# A minibinder for a MoaD/ThiS family protein

The starting design was an 89-residue helical minibinder that sat against its target, a MoaD/ThiS family protein from a Candidatus Bathyarchaeota archaeon, mainly through helices 4 and 5 and the loop between them.

Target: MIIVRVHFLFNLRSIVGEKEVLLKLENGSTIKDLMRLLIRQYGEKLEKSLRIKDGKSDLSITILVNGRNIDFIKGFETPLFNGDVVSIVPPAGGG

Starting design: SSEEEEVEELLDLLAKLKKIDDYEEVKEKLKKVDVDVKEIKDNLKKLLEKGDEEAIRIVESFVQAIESGDFDKDDIEHFVKIIKRRLKQ

A model of the two together, with the target as the first chain:
Amino acid sequence: MIIVRVHFLFNLRSIVGEKEVLLKLENGSTIKDLMRLLIRQYGEKLEKSLRIKDGKSDLSITILVNGRNIDFIKGFETPLFNGDVVSIVPPAGGG
Amino acid sequence: SSEEEEVEELLDLLAKLKKIDDYEEVKEKLKKVDVDVKEIKDNLKKLLEKGDEEAIRIVESFVQAIESGDFDKDDIEHFVKIIKRRLKQ
């Protein structure tokens, strides 16, 4: 099992009800696995805010792992390791 | 320059990359956040001078996020830390 820290930035805090959360994932988990867990945990409200359907978003959401945008790593296939810090920045129009 | 001028200069810099809907609303909210606006502006200028795709995407993500209008000091400082980390790479 690995533990990752997720920061919900800007208006995502209001949607989720917290600034950050610690989540347990299986070894070998990716950002895709994390996003599915978050949708299960926080439901349709979070899913709609991020516009994630069929494992993809058609909005310019930003996901950072230890300060690096996953688009410059492996996207949703970016691997996660114990102690990783994931920051989620909402798309424009959430205000 | 005044603090308001620094905020306007920051927003004008960001607006060159992406139009800021509700510019005046964002300006007033940013003025109320107790952060070092000059430092933020200077770091963003340095990041944009790097000119690479990742640097530009970081700045665009910042613009996208502040348009939400639901931000506080911690949000801004968290993003500044990200910018500073990228500048050191």

The structures and binding effects described here were all computed, and none was measured.

Binder helix 4 ran from target Arg68, Asp71 and Phe72, past Thr62, to Phe10. The loop and helix 5 presented acidic side chains to target Arg13 and Lys19, and the rest of helix 5 lay over target His7, Leu9, Leu64 and Asn66. Each mutant was made from, and compared with, the best design up to that point, called the parent.

## 1. Asp75 to Asn

With binder Asp75 changed to Asn, predicted binding suffered badly. In helix 5, the aspartate had formed a salt bridge with target Arg13, packed against target Phe10 and hydrogen-bonded to its backbone. The mutant could not be placed reliably. Asparagine is similar in size but neutral, which suggested that the charge mattered.

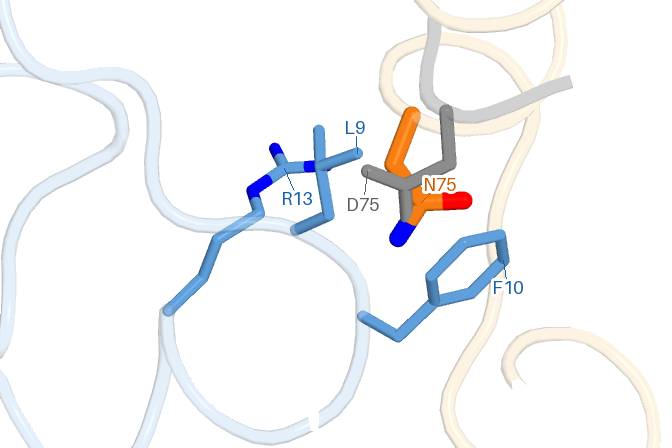
Asp75 to Asn beside target Leu9, Phe10 and Arg13, with the old side chain gray, the new one orange and target residues blue. Each close-up shows one of several predicted models, with close polar atoms joined by dashes; the text counts only contacts that most of the models share.

## 2. Arg57 to Met

Should the binder carry Met in place of Arg57, its affinity was expected to fall. This helix 4 arginine had paired with target Asp71 and rested on target Phe72. Methionine offers a long nonpolar chain but no salt bridge, a likely reason why its docking was uncertain.

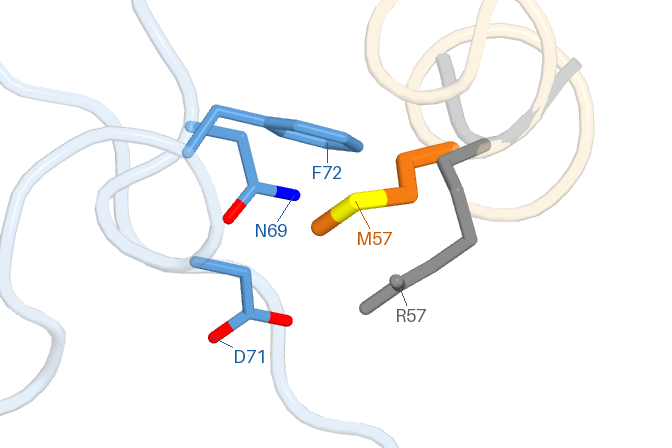
Arg57 to Met, laid onto the parent's pose, near target Asn69, Asp71 and Phe72.

## 3. Glu54 to Asn and Ile82 to Tyr

The mutant with binder Glu54 changed to Asn and Ile82 to Tyr was predicted to bind far worse. Glu54 in helix 4 had formed a salt bridge with target Arg68 and lain against target Phe72, while Ile82 in helix 5 had covered target Leu64. No dependable complex emerged, and either the lost charge or the added bulk could have been responsible.

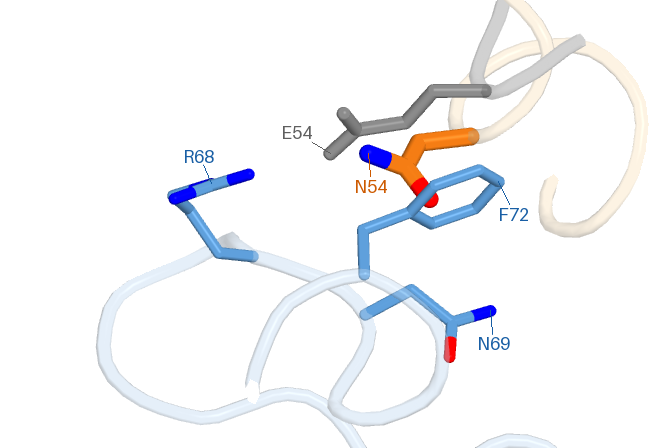
Glu54 to Asn, laid onto the parent's pose, near target Arg68, Asn69 and Phe72.

## 4. Ala65 to Phe and Ser68 to Thr

When binder Ala65 became Phe and Ser68 became Thr, modelled binding dropped steeply. Both sat in helix 4, the alanine against target Phe10 and the serine just grazing it. The mutant's position was unresolved. Crowding was a plausible cause, though the two edits could not be separated.

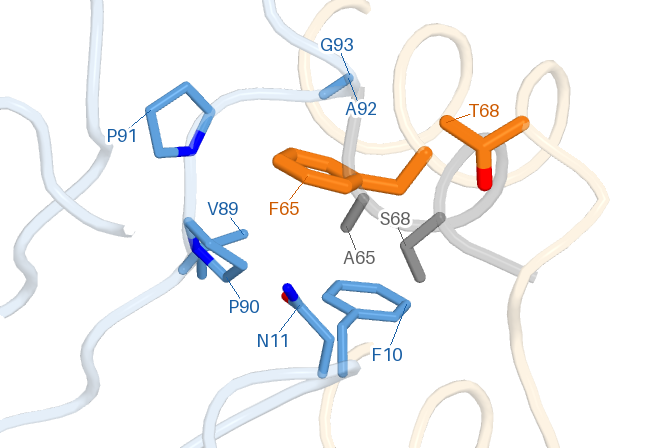
Ala65 to Phe and Ser68 to Thr near target Phe10, Asn11 and Val89 through Gly93.

## 5. Ala65 to Gly

With Gly in place of binder Ala65, affinity was expected to rise substantially. The alanine had pressed on target Phe10, whereas glycine only brushed target Phe10 and Val89. Binder Gln64 now reached target Val89, and binder Asp70 gained a backbone-to-backbone hydrogen bond with target Asn11. Glycine usually costs helix stability, but losing the methyl group may have let the helix settle more snugly. This mutant became the parent.

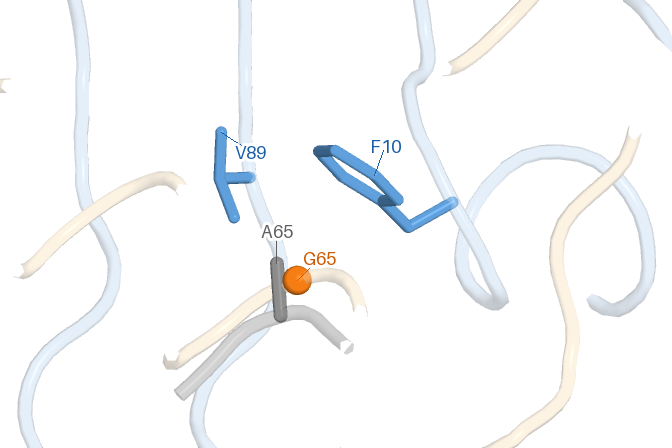
Ala65 to Gly near target Phe10 and Val89.

## 6. Ile66 to Phe

The binder Ile66 to Phe mutant bound worse in the prediction. The new ring in helix 4 packed against target Phe10, which isoleucine had scarcely reached, and binder Ile58 and Phe62 gained nonpolar contacts. However, binder Glu53 left target Phe72, and binder Gln64 lost target Val89 and its hydrogen bond to the target Pro90 backbone. The ring seemed to have shifted the helix.

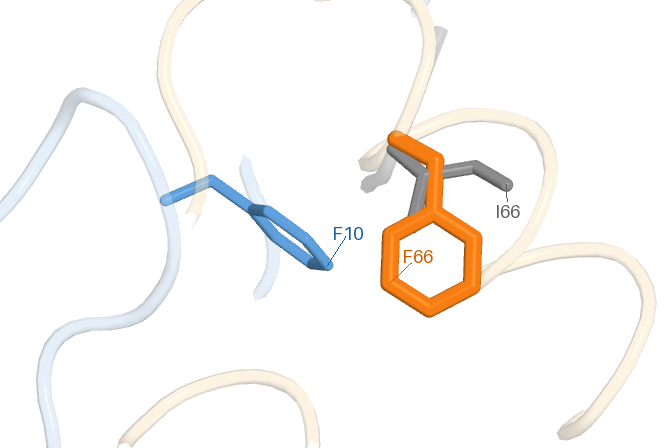
Ile66 to Phe beside target Phe10.

## 7. Glu54 to Leu

On changing binder Glu54 to Leu, computed binding deteriorated sharply. Leucine might have suited target Phe72, but it could not replace the salt bridge to target Arg68, and no trustworthy pose was found.

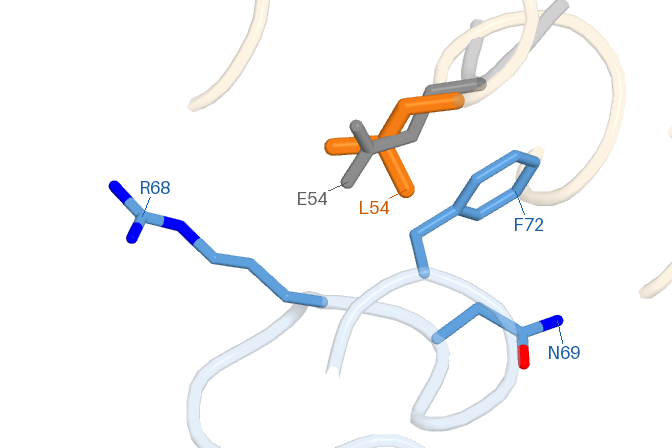
Glu54 to Leu near target Arg68, Asn69 and Phe72.

## 8. Asp75 to Val

Were the binder to carry Val instead of Asp75, its predicted affinity would fall a long way. Valine's side chain can neither pair with target Arg13 nor hydrogen-bond to the target Phe10 backbone. As with asparagine, docking was unreliable, again pointing to a need for the carboxylate.

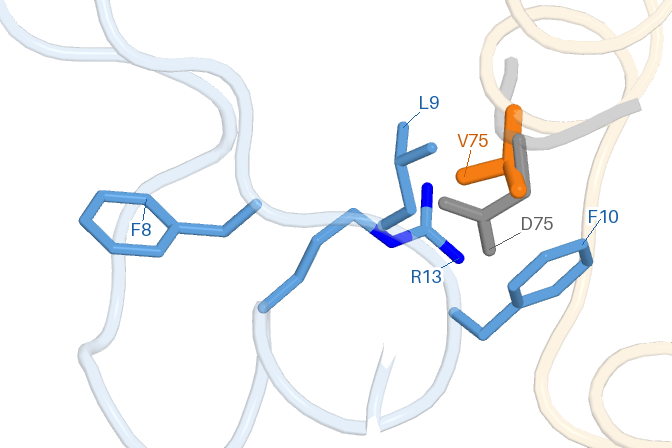
Asp75 to Val near target Phe8, Leu9, Phe10 and Arg13.

## 9. Glu54 to Gln

The binder Glu54 to Gln mutant was modelled as binding much less well. Glutamine lay against target Arg68, Asn69 and Phe72 and hydrogen-bonded to the Asn69 backbone, but the salt bridge was gone. So were the links from binder Gln64 to target Val89 and binder Asp70 to target Asn11. Glutamate's length without its charge was apparently not enough.

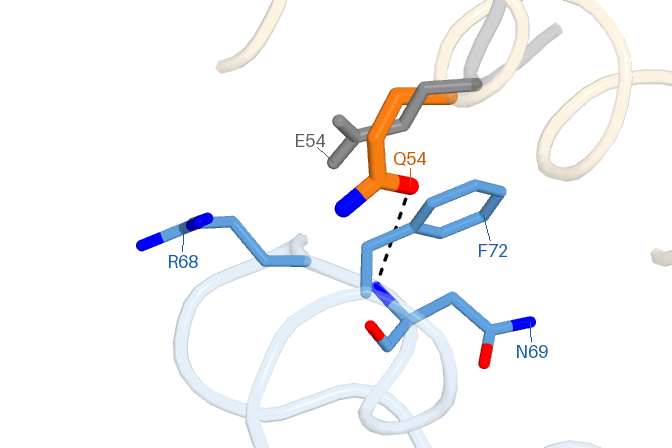
Glu54 to Gln near target Arg68, Asn69 and Phe72.

## 10. Phe62 to Leu and Arg86 to His

With binder Phe62 changed to Leu and Arg86 to His, predicted binding improved. In helix 4, leucine packed against target Phe10, which the phenylalanine had only skimmed. In helix 5, Arg86 had held a positive charge near target Arg68, whereas histidine made no lasting contact. Binder Ser68 gained target Pro90, while binder Gln64 lost target Val89. Better packing, reduced repulsion or both could have helped, and both edits passed into the new parent.

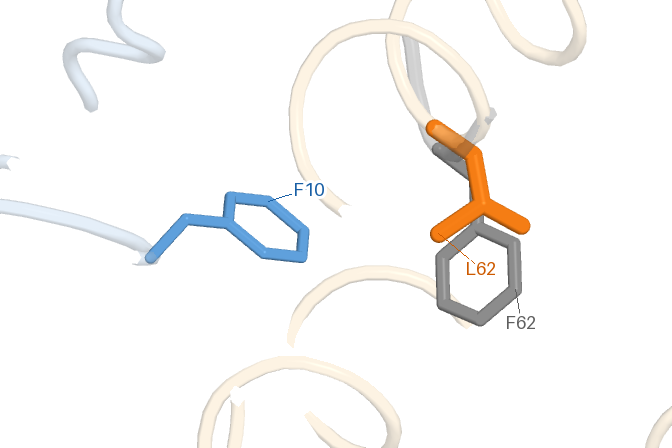
Phe62 to Leu beside target Phe10.

## 11. Ser68 to Phe and Gly69 to Leu

Should the binder carry Phe for Ser68 and Leu for Gly69, its affinity was expected to fall steeply. The serine had hydrogen-bonded with target Asn11 and rested on target Pro90, but phenylalanine merely brushed target Ala92 and Gly93. In the loop, glycine had grazed target Asn11, and leucine now packed against target Phe10 and Pro90. Binder Arg57, Ser61 and Gln64 all lost contacts, suggesting that the combined bulk had displaced helix 4.

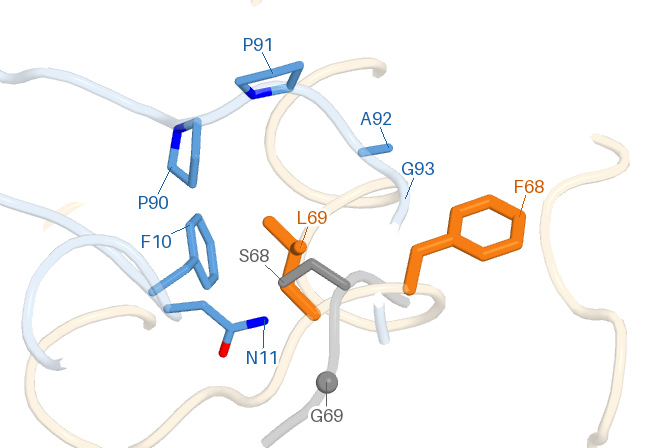
Ser68 to Phe and Gly69 to Leu, with the parent laid onto the new pose, near target Phe10, Asn11 and Pro90 through Gly93.

## 12. Glu54 to Arg and Leu62 to Pro

The mutant with binder Glu54 changed to Arg and Leu62 to Pro was computed to bind far worse, and its placement was doubtful. Arginine would face a like charge at target Arg68. Proline would replace the leucine that lay on target Phe10 and could kink helix 4. Either might have sufficed.

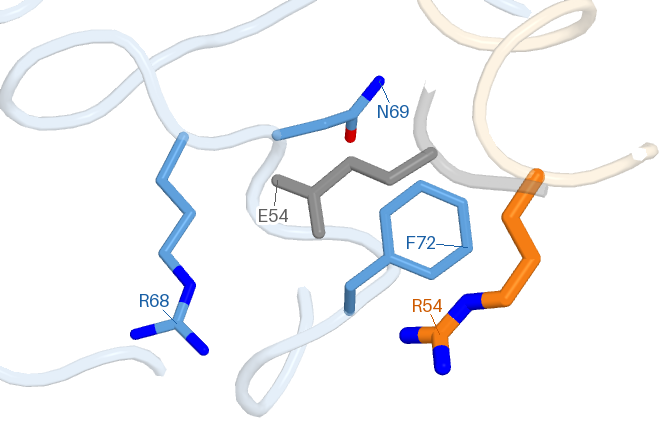
Glu54 to Arg near target Arg68, Asn69 and Phe72.

## 13. Glu54 to Asp

When binder Glu54 was shortened to Asp, modelled binding suffered heavily. Aspartate kept the charge and the contact with target Phe72 but made no salt bridge to target Arg68, and binder Ser68 came off target Pro90. Taken with the glutamine mutant, this implied that both reach and charge were needed.

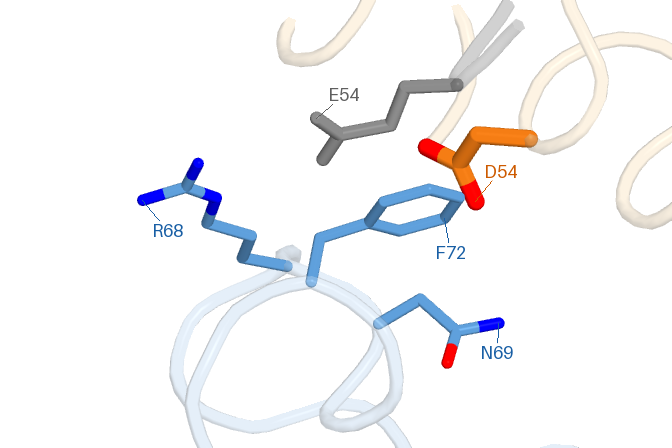
Glu54 to Asp near target Arg68, Asn69 and Phe72.

## 14. Leu17 to Val

With Val in place of binder Leu17, affinity was predicted to rise. Neither side chain at this helix 1 position had a persistent contact with the target, and the only interface change was that binder Gln64 left target Ala92. The contacts did not explain the gain. This mutant became the parent.

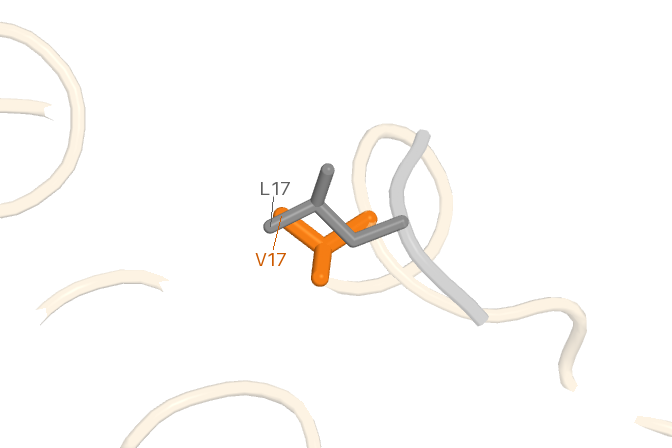
Leu17 to Val, with no target residue close enough to be drawn.

## 15. His78 to Thr

The binder His78 to Thr mutant bound about equally well in the prediction. The helix 5 histidine had lain across target His7, Leu9 and Ser87 and hydrogen-bonded to Ser87. Threonine kept only target Leu9, while binder Asp70 gained packing against target Asn11. The histidine's other contacts appeared dispensable, but the edit was not kept.

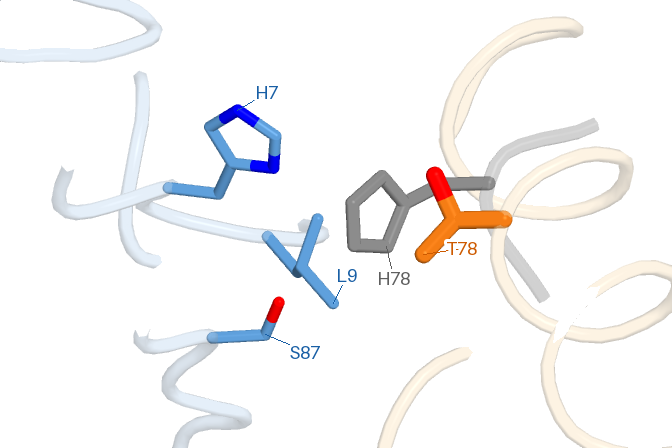
His78 to Thr near target His7, Leu9 and Ser87.

## 16. Ile82 to Tyr

With binder Ile82 changed to Tyr, this time alone, computed binding declined markedly. Tyrosine still covered target Leu64 and also reached target Gly67. However, binder Leu62 left target Phe10, binder Ser68 left target Pro90, and binder Glu67 lost a backbone hydrogen bond with target Gly93. The larger ring may have tilted the binder.

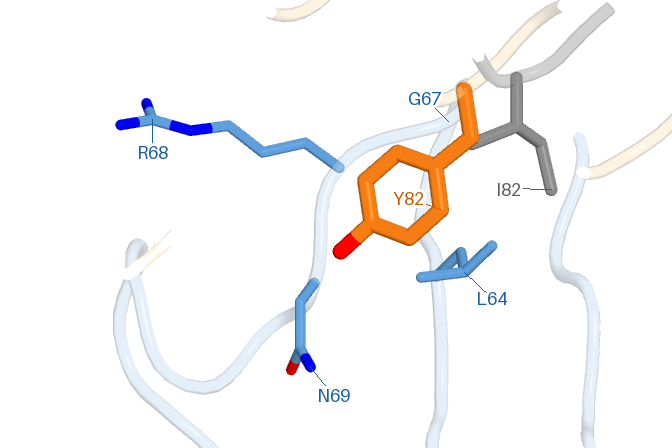
Ile82 to Tyr near target Leu64, Gly67, Arg68 and Asn69.

## 17. Ser61 to Leu

Were the binder to carry Leu instead of Ser61, its modelled affinity would drop greatly. This helix 4 serine had sat against target Thr62 and hydrogen-bonded to it, whereas leucine met target Val89. Binder Glu53 and Arg57 came off target Phe72, and binder Leu62 came off target Phe10. The site seemed to suit a small polar side chain.

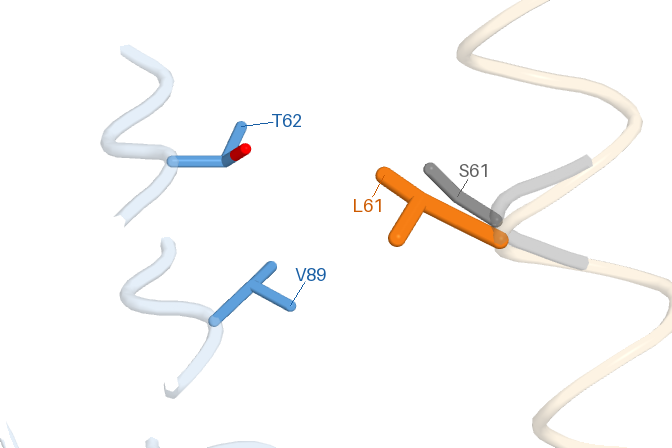
Ser61 to Leu, with the parent laid onto the new pose, near target Thr62 and Val89.

## 18. Asp72 to Lys

The binder Asp72 to Lys mutant was predicted to bind about as well as its parent, and was not kept. The loop aspartate had formed salt bridges with target Arg13 and Lys19. Lysine only grazed Arg13, while binder Gln64 regained target Val89. The charge reversal may have been tolerated because binder Asp74 and Asp75 still served this positive patch.

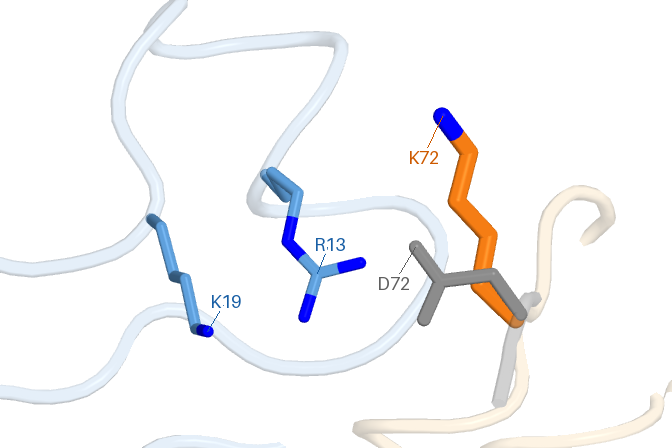
Asp72 to Lys near target Arg13 and Lys19.

## 19. Glu54 to Asp and Ile82 to Ala

When binder Glu54 became Asp and Ile82 became Ala, predicted binding fell sharply, and no reliable pose remained. Aspartate alone had already lost the salt bridge to target Arg68 at great cost. Alanine would cover less of target Leu64, but its own effect could not be judged.

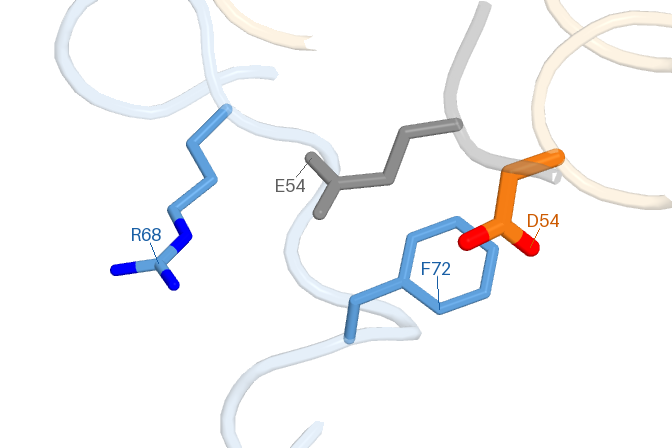
Glu54 to Asp near target Arg68 and Phe72.

## The final design

The best design was mutant 14, which carried Leu17 to Val, Phe62 to Leu, Ala65 to Gly and Arg86 to His. It was predicted to bind far better than the starting design, with a confidently modelled interface.

Final design: SSEEEEVEELLDLLAKVKKIDDYEEVKEKLKKVDVDVKEIKDNLKKLLEKGDEEAIRIVESLVQGIESGDFDKDDIEHFVKIIKRHLKQ

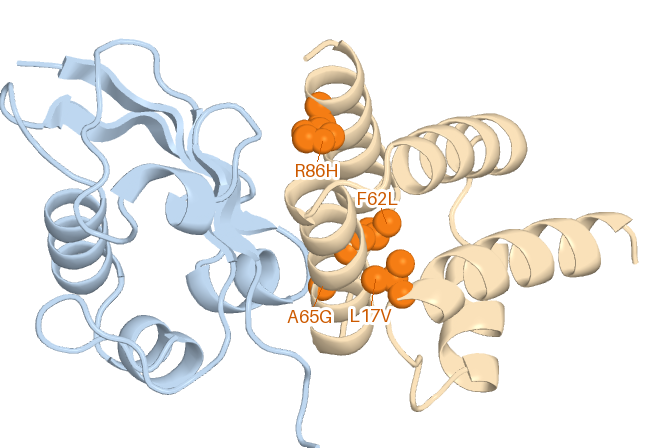
The whole final complex, with the target pale blue, the binder pale orange and the side chains that differ from the start as orange spheres.

## What this target wants from a binder

The predictions favored specific charge pairs: binder Glu54 with target Arg68, binder Asp75 with target Arg13 and the Phe10 backbone, and binder Arg57 with target Asp71. Neutral replacements fared worse at each, and position 54 also seemed to need glutamate's full length. Binder positions 72 and 78 were more forgiving.

Between those pairs, the models favored a close fit, with glycine at binder position 65 beside target Phe10, serine at 61 against target Thr62, and isoleucine at 82 on target Leu64. Binder Leu62 and His86 helped as a pair, packing on target Phe10 and removing a positive charge near target Arg68, and binder Val17 helped for no evident reason.

Besides breaking the key salt bridges, the main thing to avoid was added bulk. Larger side chains at binder positions 61, 66 and 82, or at 68 and 69 together, made new local contacts but lost others across the interface, and predicted binding fell.